Side chains at the interface of a minibinder and a fasciclin domain protein

The starting design is a 65-residue minibinder with three helices, and it has no reliable placement on its target, a fasciclin domain-containing protein from Elioraea. All structures here are computed models of the two proteins together, and the binding outcomes are predicted from them, not measured.

Target sequence: MTTRRFVLFGSAGLVLAACGGAATTERAAPAPAYRDLATVLASDADLERFVDAMNRTEADQMLRSAGVYTVFAPTDSGWGGIPASQREALFPANAPADPVRGRALVSAHVVEGRHPLSEFEGRTVRLVTQNGNRIVVDGTDPNRITVRSERDAGYGAGTGVVAWGASTITRADIPASNGIVHIVDRPILP

Starting binder sequence: QPESFWDRYFALPRSVRLALRREAARLVRAENRAAGGRLTRSQKKRAFYRLLIQVFRRYVARVAQ

Each variant makes one substitution in the incumbent, the best binder so far, and is compared with it.

What does Phe10Leu do in the binder's first helix, where the phenylalanine has no assignable partners? The variant is predicted to bind more weakly, so the starting design remains the incumbent. Its placement is also uncertain, which leaves no contacts to explain the result.

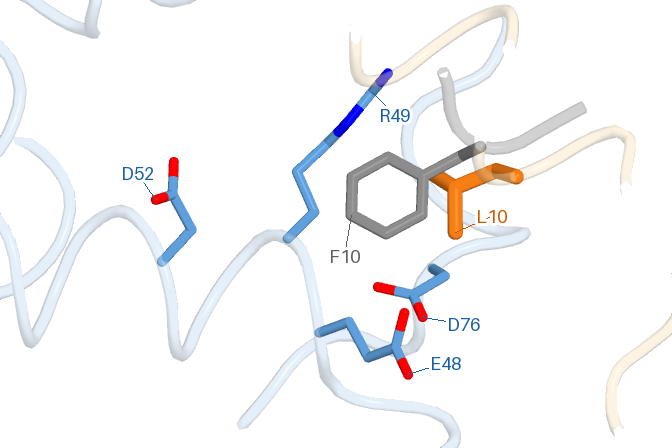
Phe10Leu, with the binder's old side chain in gray, the new one in orange, and target Glu48, Arg49, Asp52 and Asp76 in blue. Throughout, dashed lines are the polar contacts of just the one model drawn; the description keeps to bonds found in a majority of the models.

How does Arg46Thr fare in the third helix, where the arginine's partners are likewise unknown? It is predicted to be tolerated, with no real gain, and is not carried forward. The short threonine side chain makes no consistent contact with the target, which may be why it adds nothing.

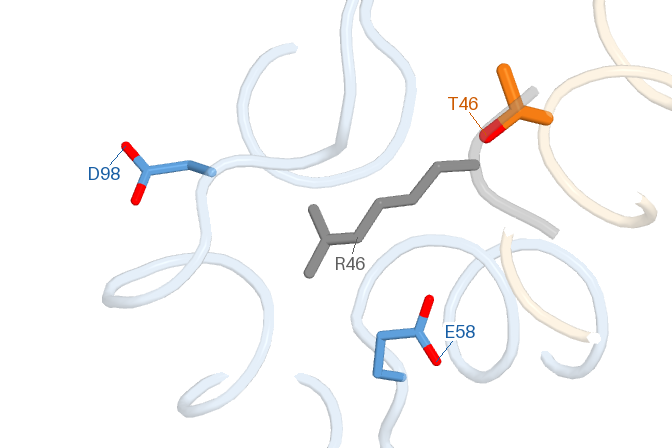
Arg46Thr, shown with target Glu58 and Asp98.

What about Tyr49Lys, which replaces a third-helix ring whose contacts cannot be assigned? Binding is predicted to be weaker, and the tyrosine stays. A flexible, charged chain is quite unlike an aromatic ring, but with neither design reliably placed, the cause remains open.

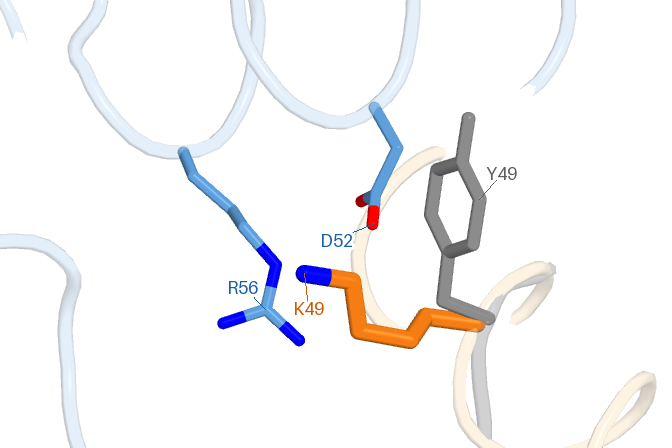
Tyr49Lys with target Asp52 and Arg56, the old binder superimposed on the new pose.

What happens with Arg46Gln, again replacing an arginine with no established partners? This variant is predicted to bind more tightly and becomes the incumbent. The binder now has a defined placement, in which its Gln46 forms a hydrogen bond to target Glu58. Glutamine reaches farther than threonine, and its amide may help seat an otherwise unsettled binder.

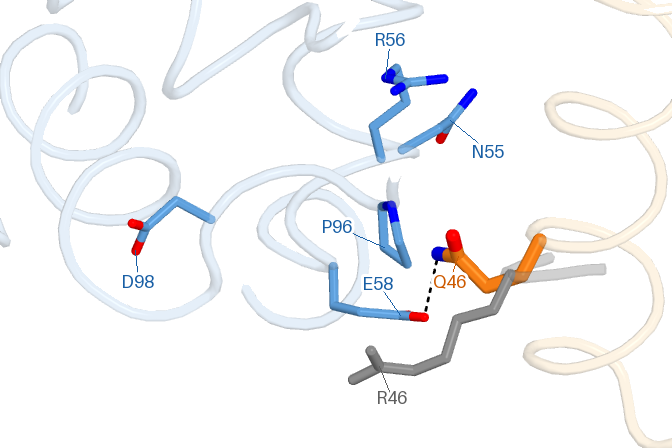
Arg46Gln among target Asn55, Arg56, Glu58, Pro96 and Asp98.

Binder Trp6, in the first helix, rests against target Asp52, Arg56 and Phe91, so what follows from Trp6Lys? The substitution is predicted to be severely damaging and is dropped. The binder no longer has a dependable position on the target, suggesting that the broad indole ring provides an anchor that a slender lysine cannot.

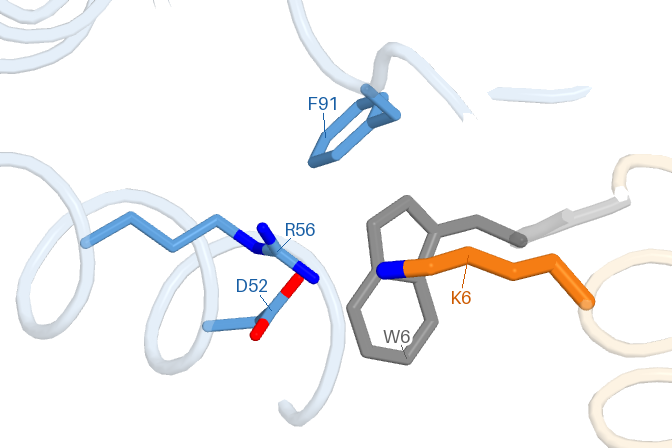
Trp6Lys beside target Asp52, Arg56 and Phe91.

How does Tyr49Gln turn out, given that the tyrosine hydrogen bonds to target Asp52 and Asn55 and lies against both of them and Arg56? The variant is predicted to bind far more weakly, and the incumbent stands. Its placement becomes uncertain. Glutamine can form hydrogen bonds too, so the ring's reach and flat surface probably matter, which would also fit the lysine result here.

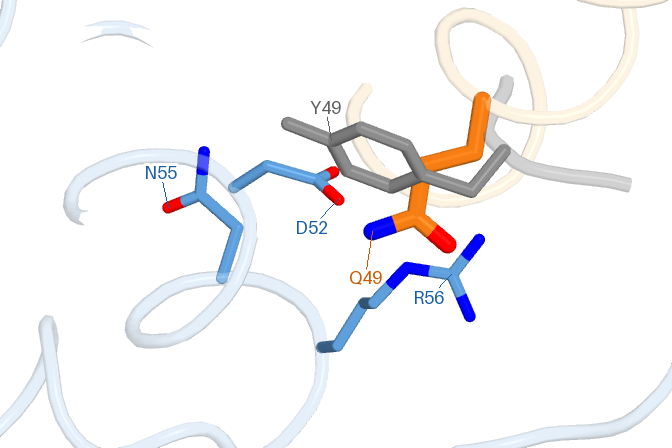
Tyr49Gln with target Asp52, Asn55 and Arg56.

What comes of Phe10Tyr, which adds a hydroxyl to a ring lying against target Glu48 and Arg49? It is predicted to be highly advantageous and is carried forward. Binder Tyr10 keeps both contacts, reaches target Phe91 and hydrogen bonds to target Asp52. Elsewhere, binder Trp6 leaves Asp52 and gains a hydrogen bond to the backbone of target Pro92, while binder Arg14 meets target Ala45. The likely benefit is that the hydroxyl gives the carboxylate a partner while the ring keeps its packing.

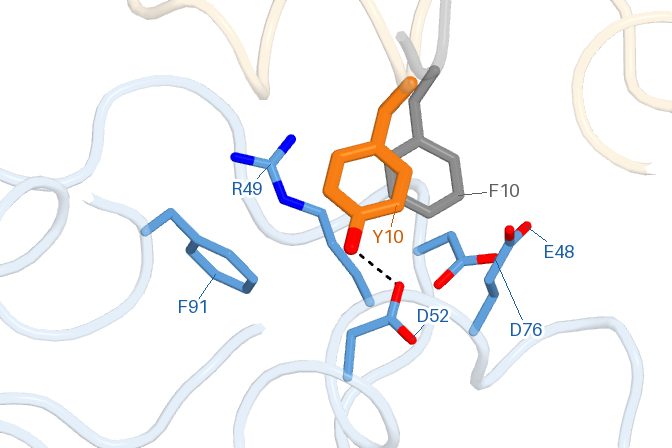
Phe10Tyr among target Glu48, Arg49, Asp52, Asp76 and Phe91.

In the second helix, binder Arg21 leans on target Glu48 and forms salt bridges with Glu48 and Asp52. What does Arg21Met do? Much weaker binding is predicted, so the arginine is retained. The variant cannot be placed reliably. Methionine offers a long chain but no charge, and these neighboring acids appear to need a positive partner.

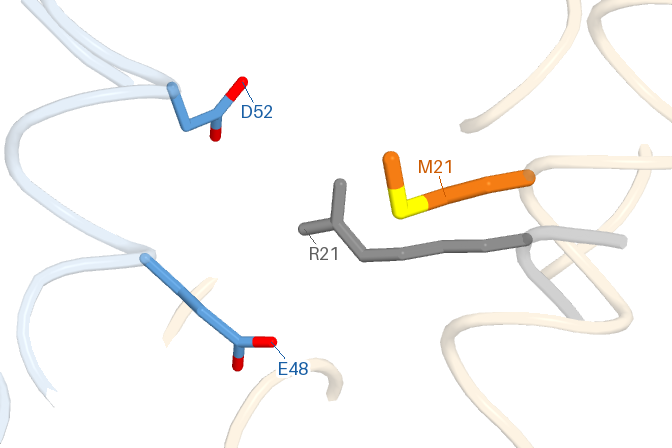
Arg21Met beside target Glu48 and Asp52.

What is the effect of Tyr10Gln, where the tyrosine touches target Glu48, Arg49 and Phe91 and hydrogen bonds to Asp52? This variant is predicted to bind far more weakly and is set aside. Glutamine keeps only the Arg49 contact, and binder Trp6 loses its bond to the backbone of target Pro92. Together with the leucine result, this suggests that the site favors a ring, ideally one with a polar tip.

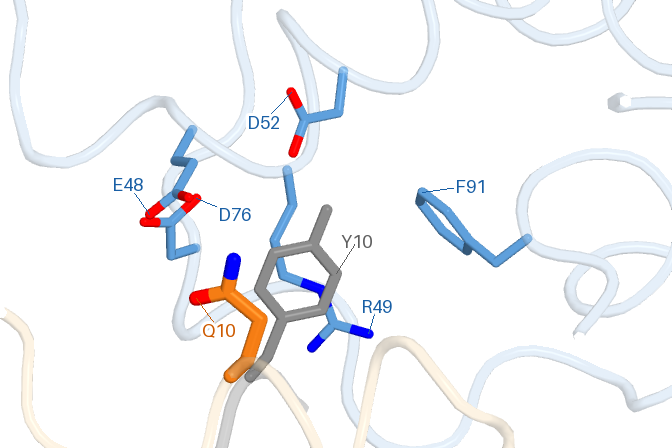
Tyr10Gln with target Glu48, Arg49, Asp52, Asp76 and Phe91.

How does Arg21His compare, replacing the arginine paired with target Glu48 and Asp52? It is predicted to be very damaging, and the incumbent is unchanged. Histidine only grazes Asp52, and the salt bridge from binder Lys45 to target Glu58 also disappears. Being shorter and mostly uncharged at neutral pH, histidine is probably as poorly equipped as methionine to bridge the acids.

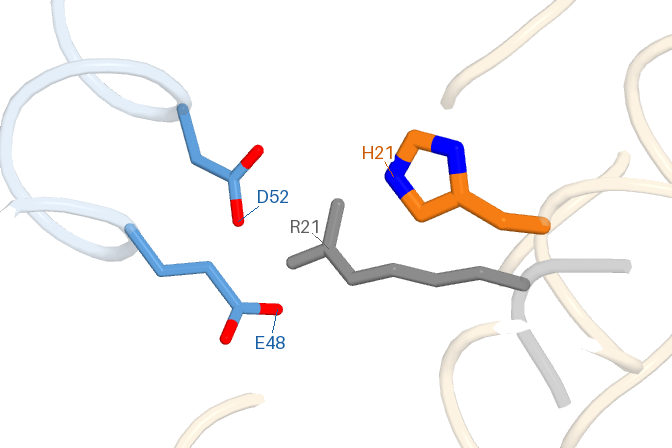
Arg21His, shown with target Glu48 and Asp52.

Binder Trp6 now lies against target Arg56 and Phe91 and bonds to the Pro92 backbone. What does Trp6Gln bring? The variant is predicted to bind more weakly and is not kept. Glutamine touches only Phe91, and binder Phe5 parts from target Ala93. An amide can donate a hydrogen bond as indole does, but it seems too small to span this patch.

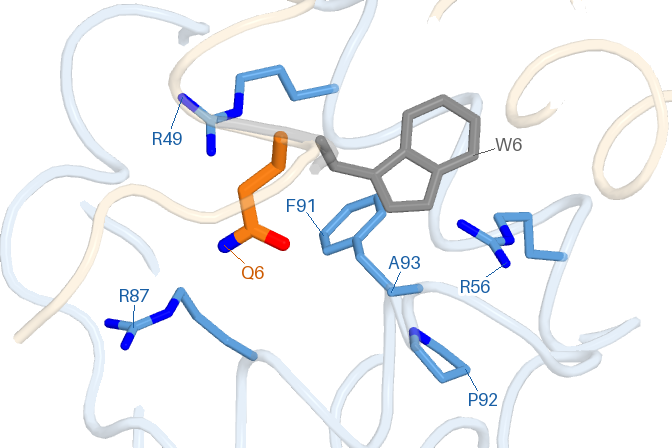
Trp6Gln among target Arg49, Arg56, Arg87, Phe91, Pro92 and Ala93.

What about Ser4Thr, in the binder's opening loop, where the serine just brushes target Arg87? Tighter binding is predicted, making this the new incumbent. The threonine nestles against target Ala84, although binder Trp6 loses its bond to the target's Pro92 backbone and binder Tyr10 loses contact with target Phe91. The added methyl group plausibly suits the small nonpolar alanine well enough to offset those losses.

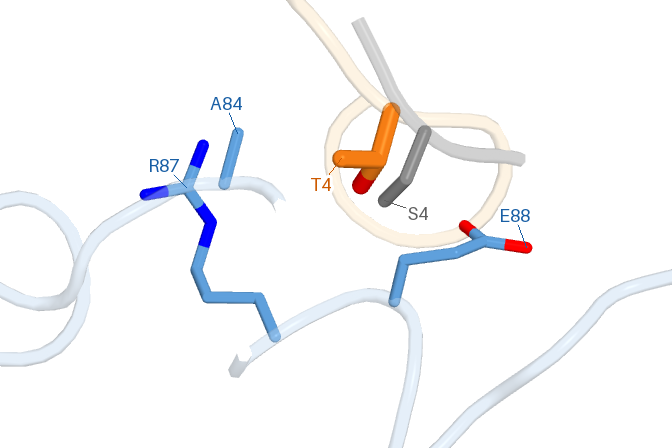
Ser4Thr with target Ala84, Arg87 and Glu88.

How does Phe5Glu fare, putting an acid in place of a first-helix ring that touches target Ala93? It is predicted to be advantageous and joins the incumbent. Glutamate keeps the Ala93 contact, and binder Trp6 now touches Ala93 too, while losing a hydrogen bond to the backbone of target Phe91. No new salt bridge appears, and the contacts do not clearly explain the gain.

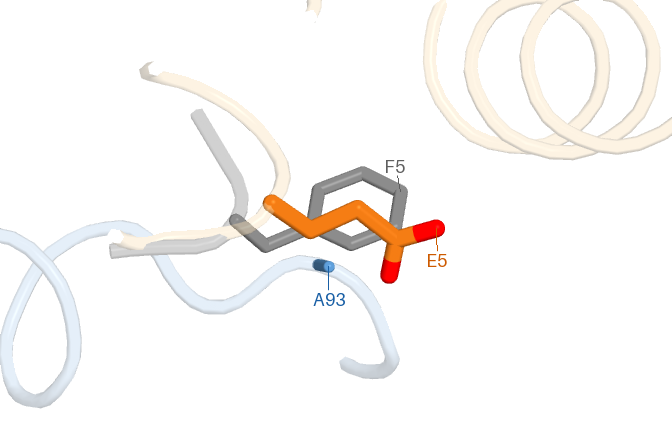
Phe5Glu beside target Ala93.

What results from Arg14Lys in the second helix, where the arginine rests on target Ala45? Predicted binding is about the same, and the arginine stays. Lysine makes only glancing contact with Ala45, so that bit of packing probably contributes little.

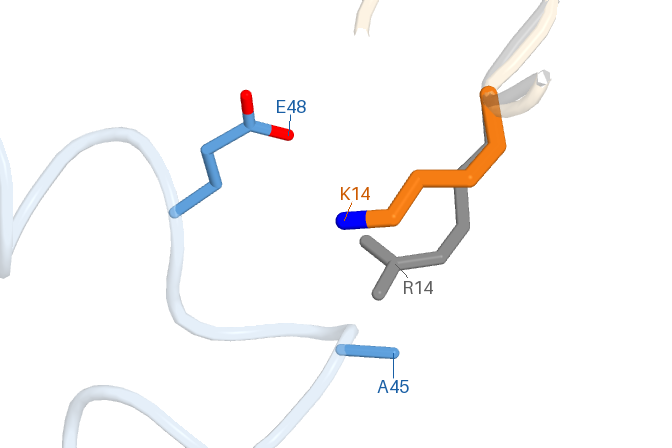
Arg14Lys, shown with target Ala45 and Glu48.

Binder Tyr9, in the first helix, scarcely reaches target Glu48. What does Tyr9Arg do? The variant is predicted to bind more weakly and is dropped. The arginine forms a salt bridge with Glu48, but the binder shifts. Its Gln1 meets target Ala84, and its Trp6 and Tyr10 meet target Phe91, while its Thr4 leaves Ala84 and its Glu5 and Trp6 leave target Ala93. The rearrangement may cost more than the new charge pair returns.

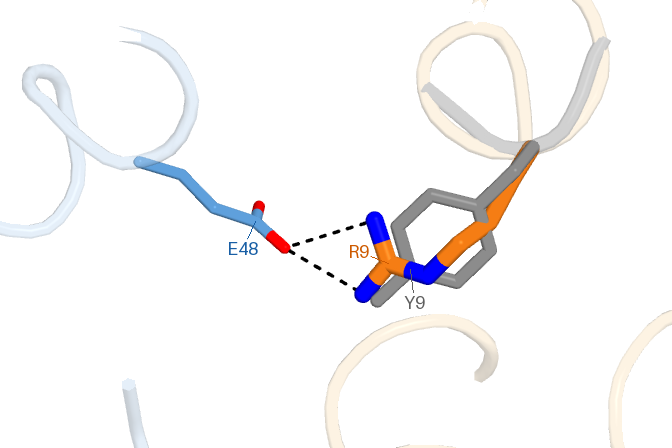
Tyr9Arg with target Glu48, the old binder superimposed on the new pose.

What follows from Arg41Gln in the third helix, where the arginine forms a salt bridge with target Asp60 but also presses against the positively charged target Arg64? The substitution is predicted to be tolerated, without an advantage, and is not adopted. Glutamine has no lasting target contact. Losing an attraction and a repulsion together may leave the balance roughly even.

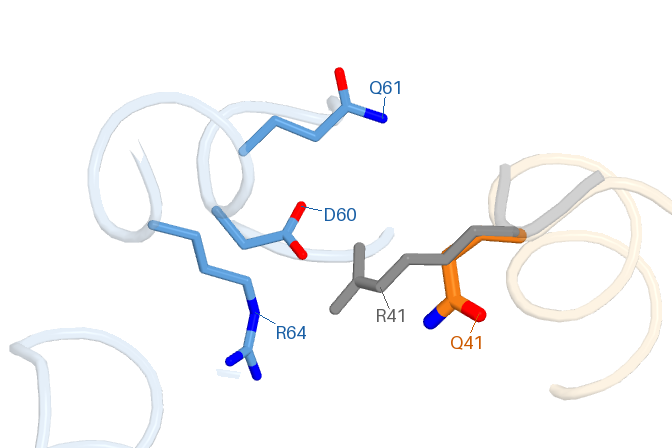
Arg41Gln beside target Asp60, Gln61 and Arg64.

How does Trp6Met turn out, when the incumbent's tryptophan contacts target Arg56 and Ala93 and bonds to the Pro92 backbone? It is predicted to be damaging, so tryptophan remains. Methionine lies against target Phe91 instead, and the backbone of binder Pro2 gains a hydrogen bond to target Arg87. Hydrophobicity alone appears insufficient, since methionine, like lysine and glutamine, lacks the wide, flat indole.

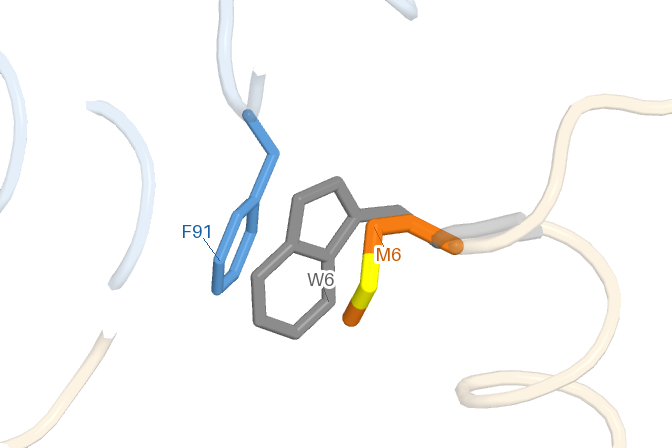
Trp6Met with target Phe91, the old binder superimposed on the new pose.

What does Gln46Arg do, restoring the starting residue where glutamine hydrogen bonds to target Glu58 and the backbone of target Arg56? Predicted binding is essentially unchanged, and glutamine is kept. Arginine forms a salt bridge with Glu58, which may compensate for the lost hydrogen bonds. Glutamine's earlier advantage therefore seems to depend on the rest of the binder, fading once other contacts hold it in place.

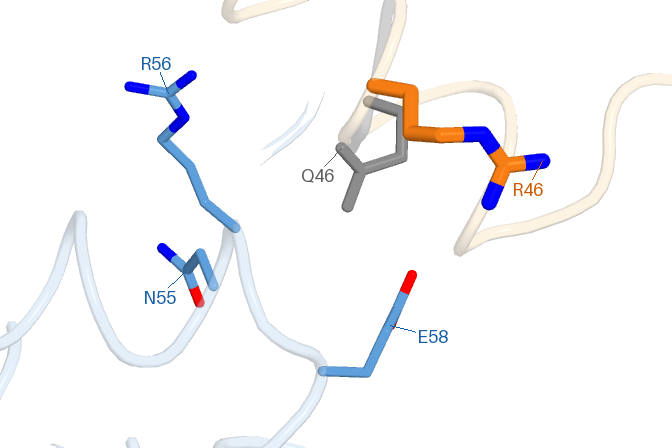
Gln46Arg among target Asn55, Arg56 and Glu58.

The best design overall carries Ser4Thr+Phe5Glu+Phe10Tyr+Arg46Gln. It is predicted to bind far more tightly than the start, and its interface is modeled with confidence.

Final binder sequence: QPETEWDRYYALPRSVRLALRREAARLVRAENRAAGGRLTRSQKKQAFYRLLIQVFRRYVARVAQ

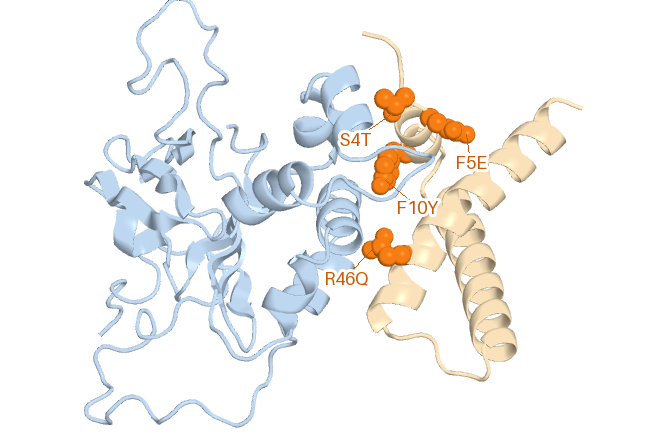
The whole final complex, with the target in pale blue, the binder in pale orange and the side chains that differ from the start as orange spheres.

The predictions favor a binder that gathers around target Asp52 and its helical neighbors. On the binder, this means tyrosines at positions 10 and 49, each combining ring packing with hydrogen bonding, and an arginine at 21 to pair with target Glu48 and Asp52. A tryptophan at binder position 6 spans the gap from target Arg56 to the loop holding Pro92 and Ala93. The final model also has salt bridges from binder Asp7 to target Arg49 and Arg87, from binder Arg17 to target Glu48, and from binder Lys45 to target Glu58 and Asp60, though no variant tests these directly.

Around that center, the predictions prefer threonine to serine at binder position 4 and glutamate to phenylalanine at 5. Position 46 accepts glutamine or arginine facing target Glu58 once the binder is well seated, while 14 tolerates lysine and 41 glutamine. They argue against replacing the rings at 6, 10 and 49 with nonaromatic side chains, removing the long positive side chain at 21, or adding a charge pair that shifts the whole binder, as arginine does at 9.